# Tuning a nanobody against an NFACT RNA-binding domain-containing protein

The target, an NFACT RNA-binding domain-containing protein from a viral metagenome (possibly a single domain of it): MYTEVFNGNYHIRLGKKQQENDNIIRTSPQTALWFHLKDFPSAHAVVTNIVKPGVYDKEVIIRAASLVKDNAKQGVNNLQKLSVNYLPIKNVKRTEIPGQVILTKTPKTIHI

The starting nanobody: QVQLVETGGGLVQAGGSLRLSCATSGFIFGNLIMGWYRQAPGKERELVASITTRGFKIYADSVKGRFTISRDNAKNTISLEMNSLKPDDTAVYYCNIRRLLGGAFDNWGQGTQVTVSS

Predicted complex (target, then binder):
Amino acid sequence: MYTEVFNGNYHIRLGKKQQENDNIIRTSPQTALWFHLKDFPSAHAVVTNIVKPGVYDKEVIIRAASLVKDNAKQGVNNLQKLSVNYLPIKNVKRTEIPGQVILTKTPKTIHI
Amino acid sequence: QVQLVETGGGLVQAGGSLRLSCATSGFIFGNLIMGWYRQAPGKERELVASITTRGFKIYADSVKGRFTISRDNAKNTISLEMNSLKPDDTAVYYCNIRRLLGGAFDNWGQGTQVTVSS
Repeated sequence: MYTEVFNGNYHIRLGKKQQENDNIIRTSPQTALWFHLKDFPSAHAVVTNIVKPGVYDKEVIIRAASLVKDNAKQGVNNLQKLSVNYLPIKNVKRTEIPGQVILTKTPKTIHI
Repeated sequence: QVQLVETGGGLVQAGGSLRLSCATSGFIFGNLIMGWYRQAPGKERELVASITTRGFKIYADSVKGRFTISRDNAKNTISLEMNSLKPDDTAVYYCNIRRLLGGAFDNWGQGTQVTVSS
């Protein structure tokens, strides 16, 4: 599992395996922000604001999306901008399969 | 390319029932998440119900106990049985397929209008 403190007030976690992806979702607050590639299988990332829960600036959104893109399989991340979906954990539901999710709302998308 | 066609919408009085169906066509295999979303005027599109290939189901809290999603893998269809309809259920209902493997992620139908009068 990759972990990072960003700008002193954000914790970013990125799963390296399906069990880690599932655990990040299960253990994150409902206000945390979830990230995943739009069009490809990817690691899951979650951002938590430990100072102002639910508040995220564009810098941390770009950072988390970049981490997801950079962790993508070779050939996916090399040559082009990618679309990265994000939305609050409260709108991300786990299924019976570790790392598989259902989104209850249309996610926002960033292109990087 | 997958095509989705919703049927079964219409006008119904509060307390009534409707059954929506979504026919799929084209090449479909693998672990698919299929579901129903709805969008009322001025609101964002929201999940109503989803079902996985293995039959795992998720419902929005506002429809639990009133709506039932089902899936017929032999016919490549999903259905939404809607009972005890309320005016707040008025929306365009969209069928959706989400694939677990690459390619287009957002396969949507054209939608079917459901209007619940008081």

The nanobody sits on the target strand carrying Ile102 and Leu103 and on the loops flanking it. Binder Ile33, Ser50 and Ile58 gather around target Ile102, while the framework reaches target Leu103, Thr104 and Lys105.

All structures and effects on binding here are computed from a prediction of the interface, not measured. Numbering is sequential along each chain, with no antibody scheme. Each variant is made from the current lead, initially the starting nanobody.

## 1. Ile33 to Tyr

In CDR1, Ile33 rests against target Gln100 and Ile102. What happens with a larger, aromatic Tyr?

Result: The variant ranks worse and is dropped. It yields no reliable pose, so crowding by the ring is only a guess.

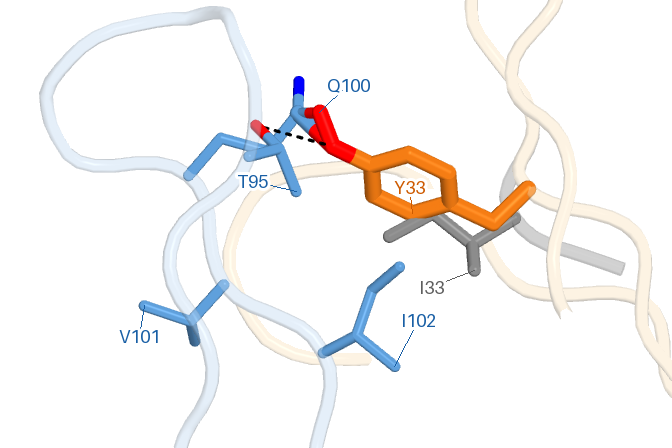
Binder Ile33 (gray) to Tyr (orange), with target Thr95, Gln100, Val101 and Ile102 in blue. Only one of the repeated predictions is pictured each time, with dashes for its possible hydrogen bonds; only those that persist from model to model count as bonds in the text.

## 2. Ile58 to Val

Ile58 in CDR2 touches target Lys93 and Ile102. Does shortening it to Val matter?

Result: Predicted affinity is about the same, and the current lead stays. Val keeps both partners, suggesting that the extra carbon is dispensable.

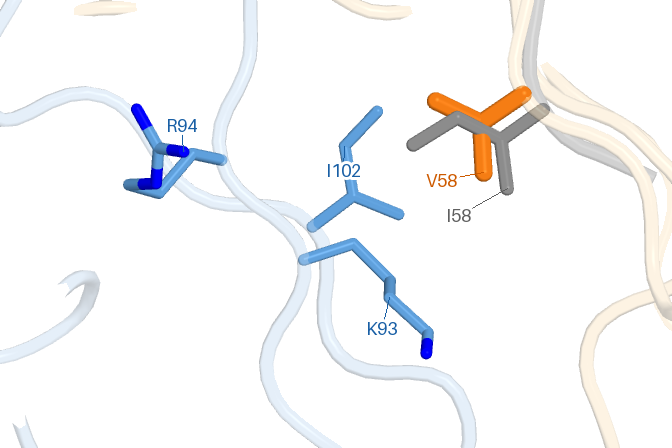
Ile58 to Val, with target Lys93, Arg94 and Ile102.

## 3. Leu101 to Phe

Leu101 in CDR3 has no consistent target contact. What does Phe do there?

Result: A predicted gain makes this the current lead. Phe lies against target Ile97, Gly99 and Gln100, and its backbone hydrogen-bonds to target His36. The broad, flat ring probably covers this loop better than Leu can. Binder Phe105 also picks up target Leu103, Thr106 and Pro107.

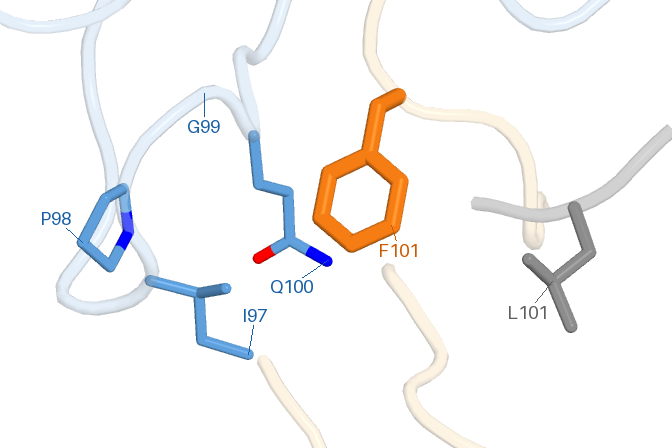
Leu101 to Phe, with target Ile97 through Gln100 and the old binder overlaid on the new pose.

## 4. Asn31 to Lys, Ala104 to Gly, Phe105 to Leu

Binder Asn31 grazes target Ile97 and Gln100, and binder Ala104 shares a backbone hydrogen bond with target Lys38. Binder Phe105 meets target Leu103 and Lys105 through Pro107. How do these mutations fare together?

Result: The variant is predicted to bind better and becomes the current lead. Yet Lys31 and Leu105 hold no steady contact, Gly104 only brushes target Lys38, and binder Phe101 loses its hydrogen bond. The contacts do not explain the gain.

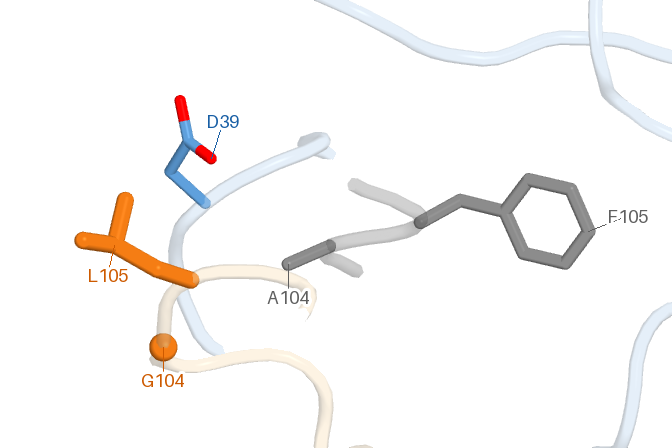
Phe105 to Leu and Ala104 to Gly, with target Asp39 and the old binder overlaid on the new pose.

## 5. Ile58 to Arg, Leu100 to His, Phe101 to Val

Binder Ile58 touches target Ile102, Leu100 skims target Gln100, and Phe101 covers target Ile97 and Gln100. What follows from two polar replacements and a smaller hydrophobe?

Result: This ranks far worse and is discarded, with no dependable pose. Losing the ring or placing charge beside target Ile102 could be responsible.

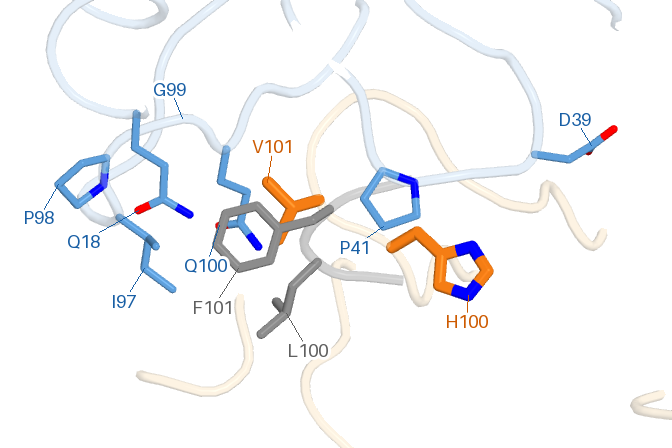
Phe101 to Val and Leu100 to His, with target residues including Gln18, Ile97 and Gln100.

## 6. Ile33 to Ala

Binder Ile33 still contacts target Gln100 and Ile102. What if it shrinks to Ala?

Result: Predicted affinity is much lower, so Ile stays. Ala reaches target Ile102 but loses Gln100. Since Tyr also ranks worse, the position seems to favor a medium-sized hydrophobe.

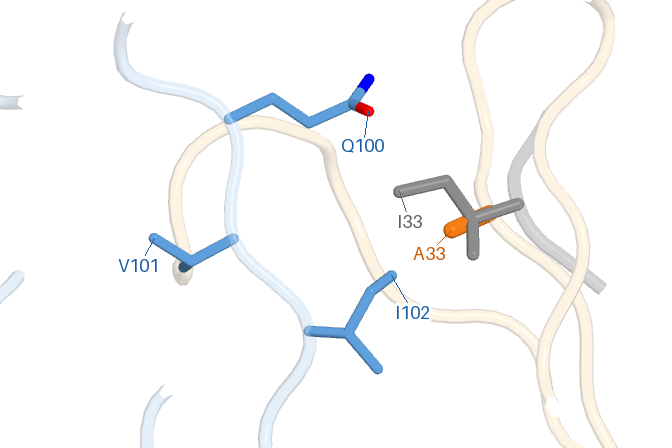
Ile33 to Ala, with target Gln100, Val101 and Ile102.

## 7. Ile33 to Glu, Gly102 to Ser, Gly103 to Asp, Gly104 to Ala

While binder Ile33 leans on target Gln100 and Ile102, the CDR3 glycines touch little. Gly102 grazes target His36, Lys38 and Phe40, Gly103 has no steady partner, and Gly104 brushes target Lys38. How are acidic and small side chains received?

Result: The predicted loss is large, and nothing is kept. No pose is trustworthy, but charge against a nonpolar patch or reduced backbone freedom might be the cause.

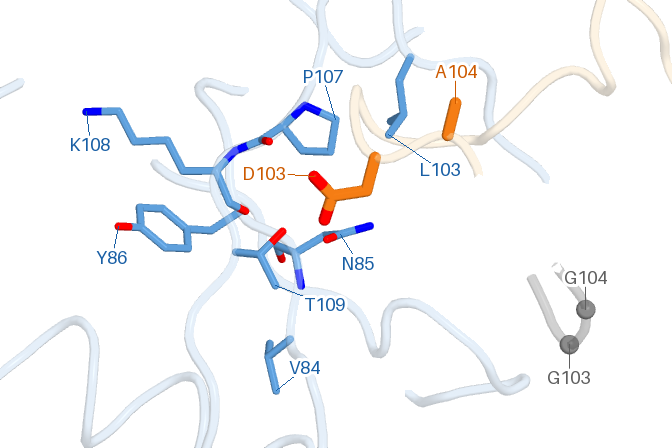
Gly103 to Asp and Gly104 to Ala, overlaid on the earlier pose, with target residues including Asn85, Leu103 and Pro107.

## 8. Ile33 to Arg, Gly102 to Ser, Gly103 to Ser, Gly104 to Tyr

The same binder residues start with the same contacts. What about a positive charge at 33 and hydroxyl-bearing side chains in CDR3?

Result: The variant is predicted to bind far worse and is set aside without a convincing pose. Like variant 7, it replaces both Ile33 and the glycines, so their effects cannot be separated.

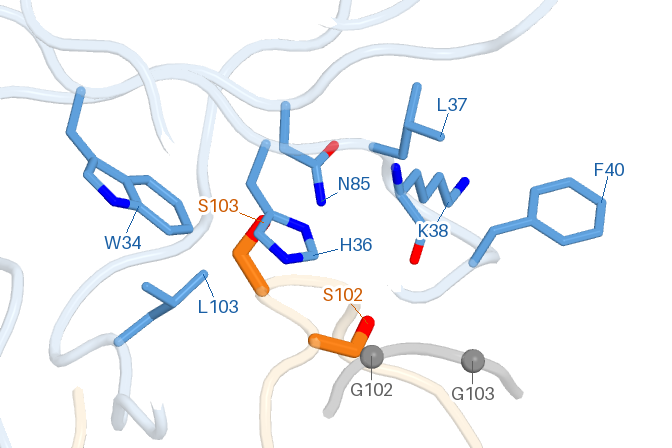
Gly103 to Ser and Gly102 to Ser, overlaid on the earlier pose, with target residues including Trp34, His36 and Lys38.

## 9. Phe56 to Leu, Phe101 to Leu, Gly102 to Met, Gly103 to Asp

Binder Phe56 lies on target Thr95 and Glu96, and Phe101 on target Ile97 and Gln100. Both glycines make little or no contact. What happens when the rings go and the glycines gain side chains?

Result: It ranks far worse, leaving the current lead in place. The pose is uncertain, though undoing variant 3 plausibly contributes.

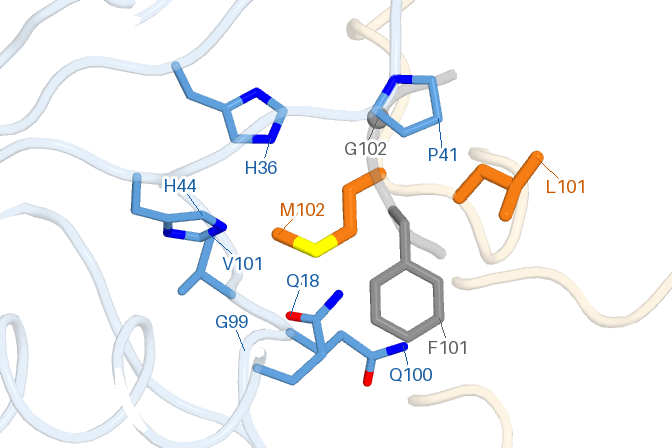
Gly102 to Met and Phe101 to Leu, with target residues including Gln18, His36 and Gln100.

## 10. Leu100 to Pro

Binder Leu100 makes only glancing contact with target Gln100. How does Pro, which restricts the backbone, compare?

Result: Predicted affinity is higher, and this becomes the current lead. Pro touches target Gln100 just as lightly, so it may help by holding CDR3 in a suitable shape.

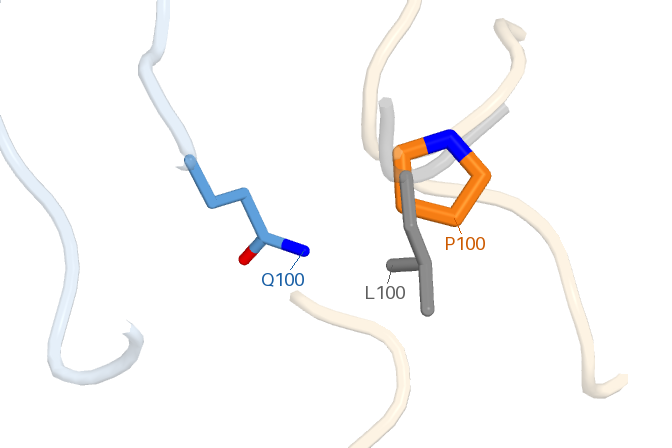
Leu100 to Pro, with target Gln100.

## 11. Phe101 to Asp

Binder Phe101 now contacts target Gln18, Ile97, Gly99 and Gln100, with a backbone hydrogen bond to target His36. What does a short, charged Asp change?

Result: The variant is predicted to bind worse, so Phe remains. Asp keeps the hydrogen bond and touches target His36, but gives up the ring's partners. That packing appears to matter beyond the backbone bond.

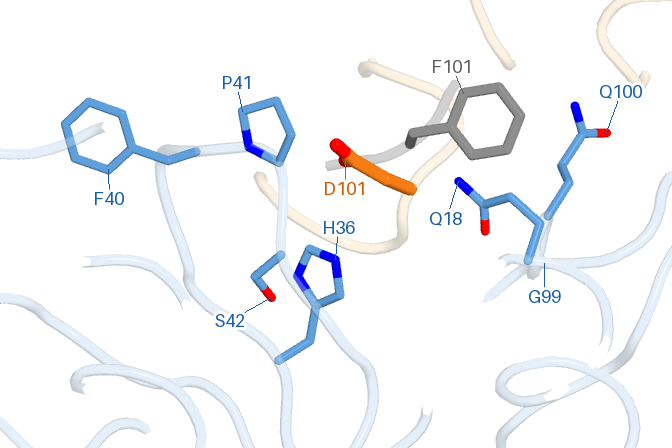
Phe101 to Asp, with target residues including Gln18, His36, Gly99 and Gln100.

## 12. Ser50 to Arg

Ser50 in CDR2 sits against target Ile102. How does a long, positive Arg fare?

Result: A large predicted loss rules it out. No reliable pose emerges; Arg is probably too bulky, or too costly to bury, beside target Ile102.

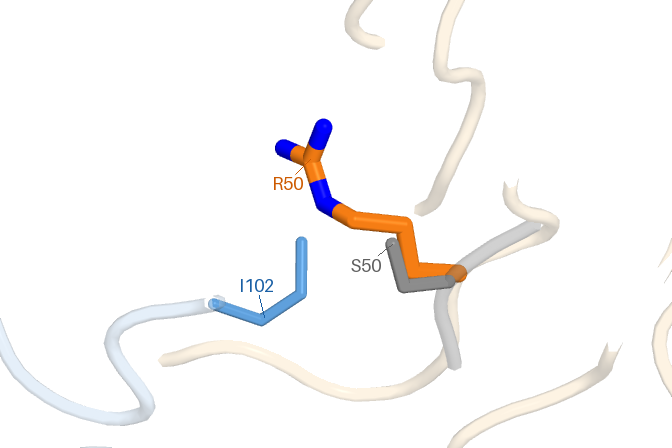
Ser50 to Arg, with target Ile102.

## 13. Ser50 to Asn, Phe56 to Lys, Pro100 to Val, Gly103 to Arg

Binder Ser50 touches target Ile102, Phe56 meets target Glu96, and Pro100 grazes target Gln100. The backbone of binder Gly103 hydrogen-bonds to target His36 and Asn85. What comes of replacing all four?

Result: Predicted affinity is far lower, and the variant is dropped. With no credible pose the cause stays open, though losing Pro and Gly could reshape CDR3.

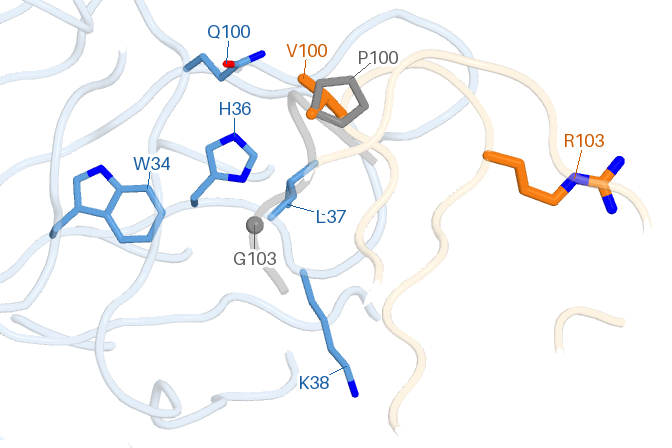
Gly103 to Arg and Pro100 to Val, overlaid on the earlier pose, with target residues including Trp34, His36 and Gln100.

## 14. Phe56 to Gly, Leu105 to Lys, Asp106 to Lys

Binder Phe56 contacts target Glu96, and Leu105 contacts target Leu103. Binder Asp106 forms a salt bridge with target Lys38 but lies near the like-charged target Asp39. What if the ring goes and CDR3 gains positive charge?

Result: This ranks worse and is not kept. Gly56 hydrogen-bonds to target Glu96 through its backbone, binder Lys105 only skims target Lys38 and Asp39, and Lys106 finds no steady partner. Lost packing and the lost salt bridge may outweigh the new contacts.

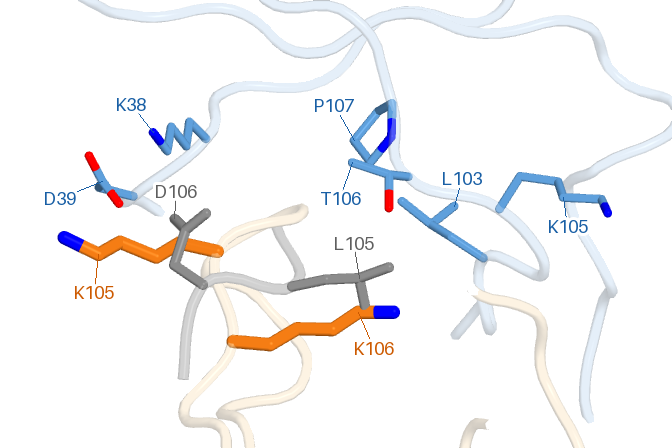
Leu105 to Lys and Asp106 to Lys, with target residues including Lys38, Asp39 and Leu103.

## 15. Ile28 to Thr

Ile28 in CDR1 has no lasting target contact. Does a more polar Thr make a difference?

Result: The ranking is essentially unchanged, and the current lead stands. Thr also lacks a partner, which likely explains this.

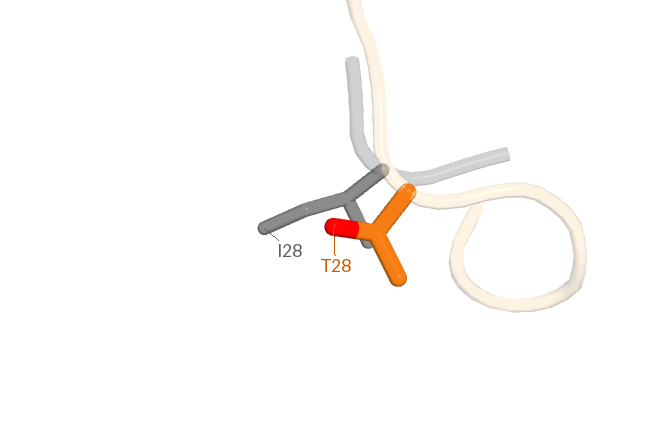
Ile28 to Thr, with no target residue close enough to draw.

## 16. Ile28 to Thr, Gly30 to Ser, Met34 to Leu, Lys57 to Thr

None of these CDR1 and CDR2 residues steadily touches the target. What happens when they change together?

Result: The variant ranks better and becomes the current lead. The new residues make no steady contact either, but binder Pro100 gains a backbone hydrogen bond to target Gln100, suggesting an indirect effect. Ile28 to Thr is neutral alone, so at least one other mutation is probably involved.

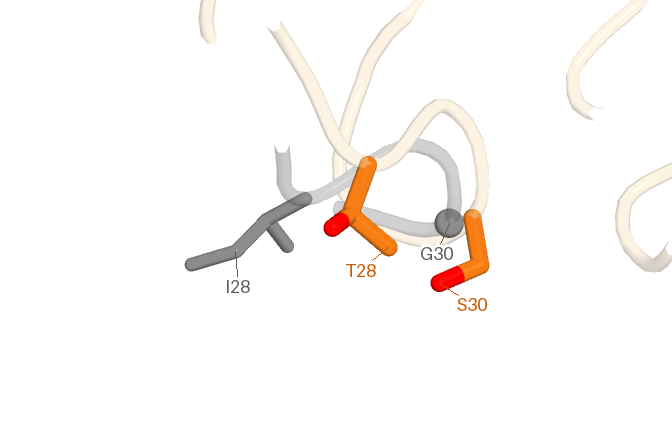
Ile28 to Thr and Gly30 to Ser, with no target residue close enough to draw.

## What the predictions favor

Variant 16 is the overall best, carrying the mutations of variants 3, 4 and 10 along with its own. It ranks far better than the start, with a confidently predicted interface.

Its sequence: QVQLVETGGGLVQAGGSLRLSCATSGFTFSKLILGWYRQAPGKERELVASITTRGFTIYADSVKGRFTISRDNAKNTISLEMNSLKPDDTAVYYCNIRRPFGGGLDNWGQGTQVTVSS

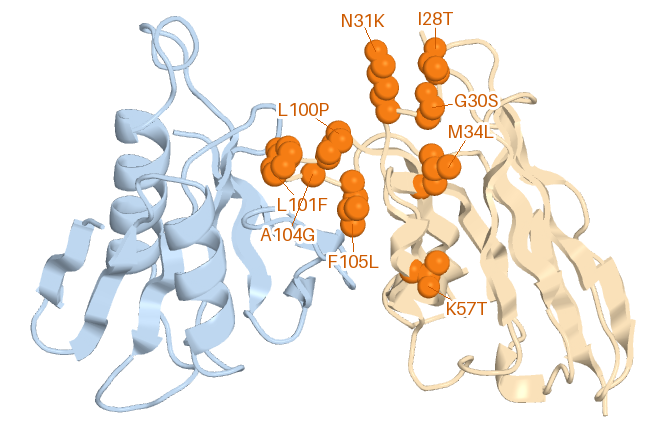
The final complex, with the target pale blue, the binder pale orange and side chains that differ from the start as orange spheres.

Around target Ile102, the predictions favor a close, uncharged fit: Ile at binder position 33, a small Ser at 50, and Ile or Val at 58. On the target loop from Ile97 to Gln100, they favor the binder's aromatic Phe101 preceded by Pro100.

Other features are untested individually. Binder Phe56 covers target Thr95 and Glu96. Binder Gly103 and Gly104 offer backbone hydrogen bonds to target His36, Asn85 and Lys38, and binder Asp106 pairs with that lysine. Framework Tyr37, Glu46 and Leu47, never mutated, hold target Leu103, Lys105 and Thr104, respectively.

The predictions argue against much larger or smaller side chains at binder position 33, Arg at 50 and loss of the ring at 101. More tentatively, because the evidence comes from combined mutations, they discourage replacing the CDR3 glycines or reversing the charge of binder Asp106.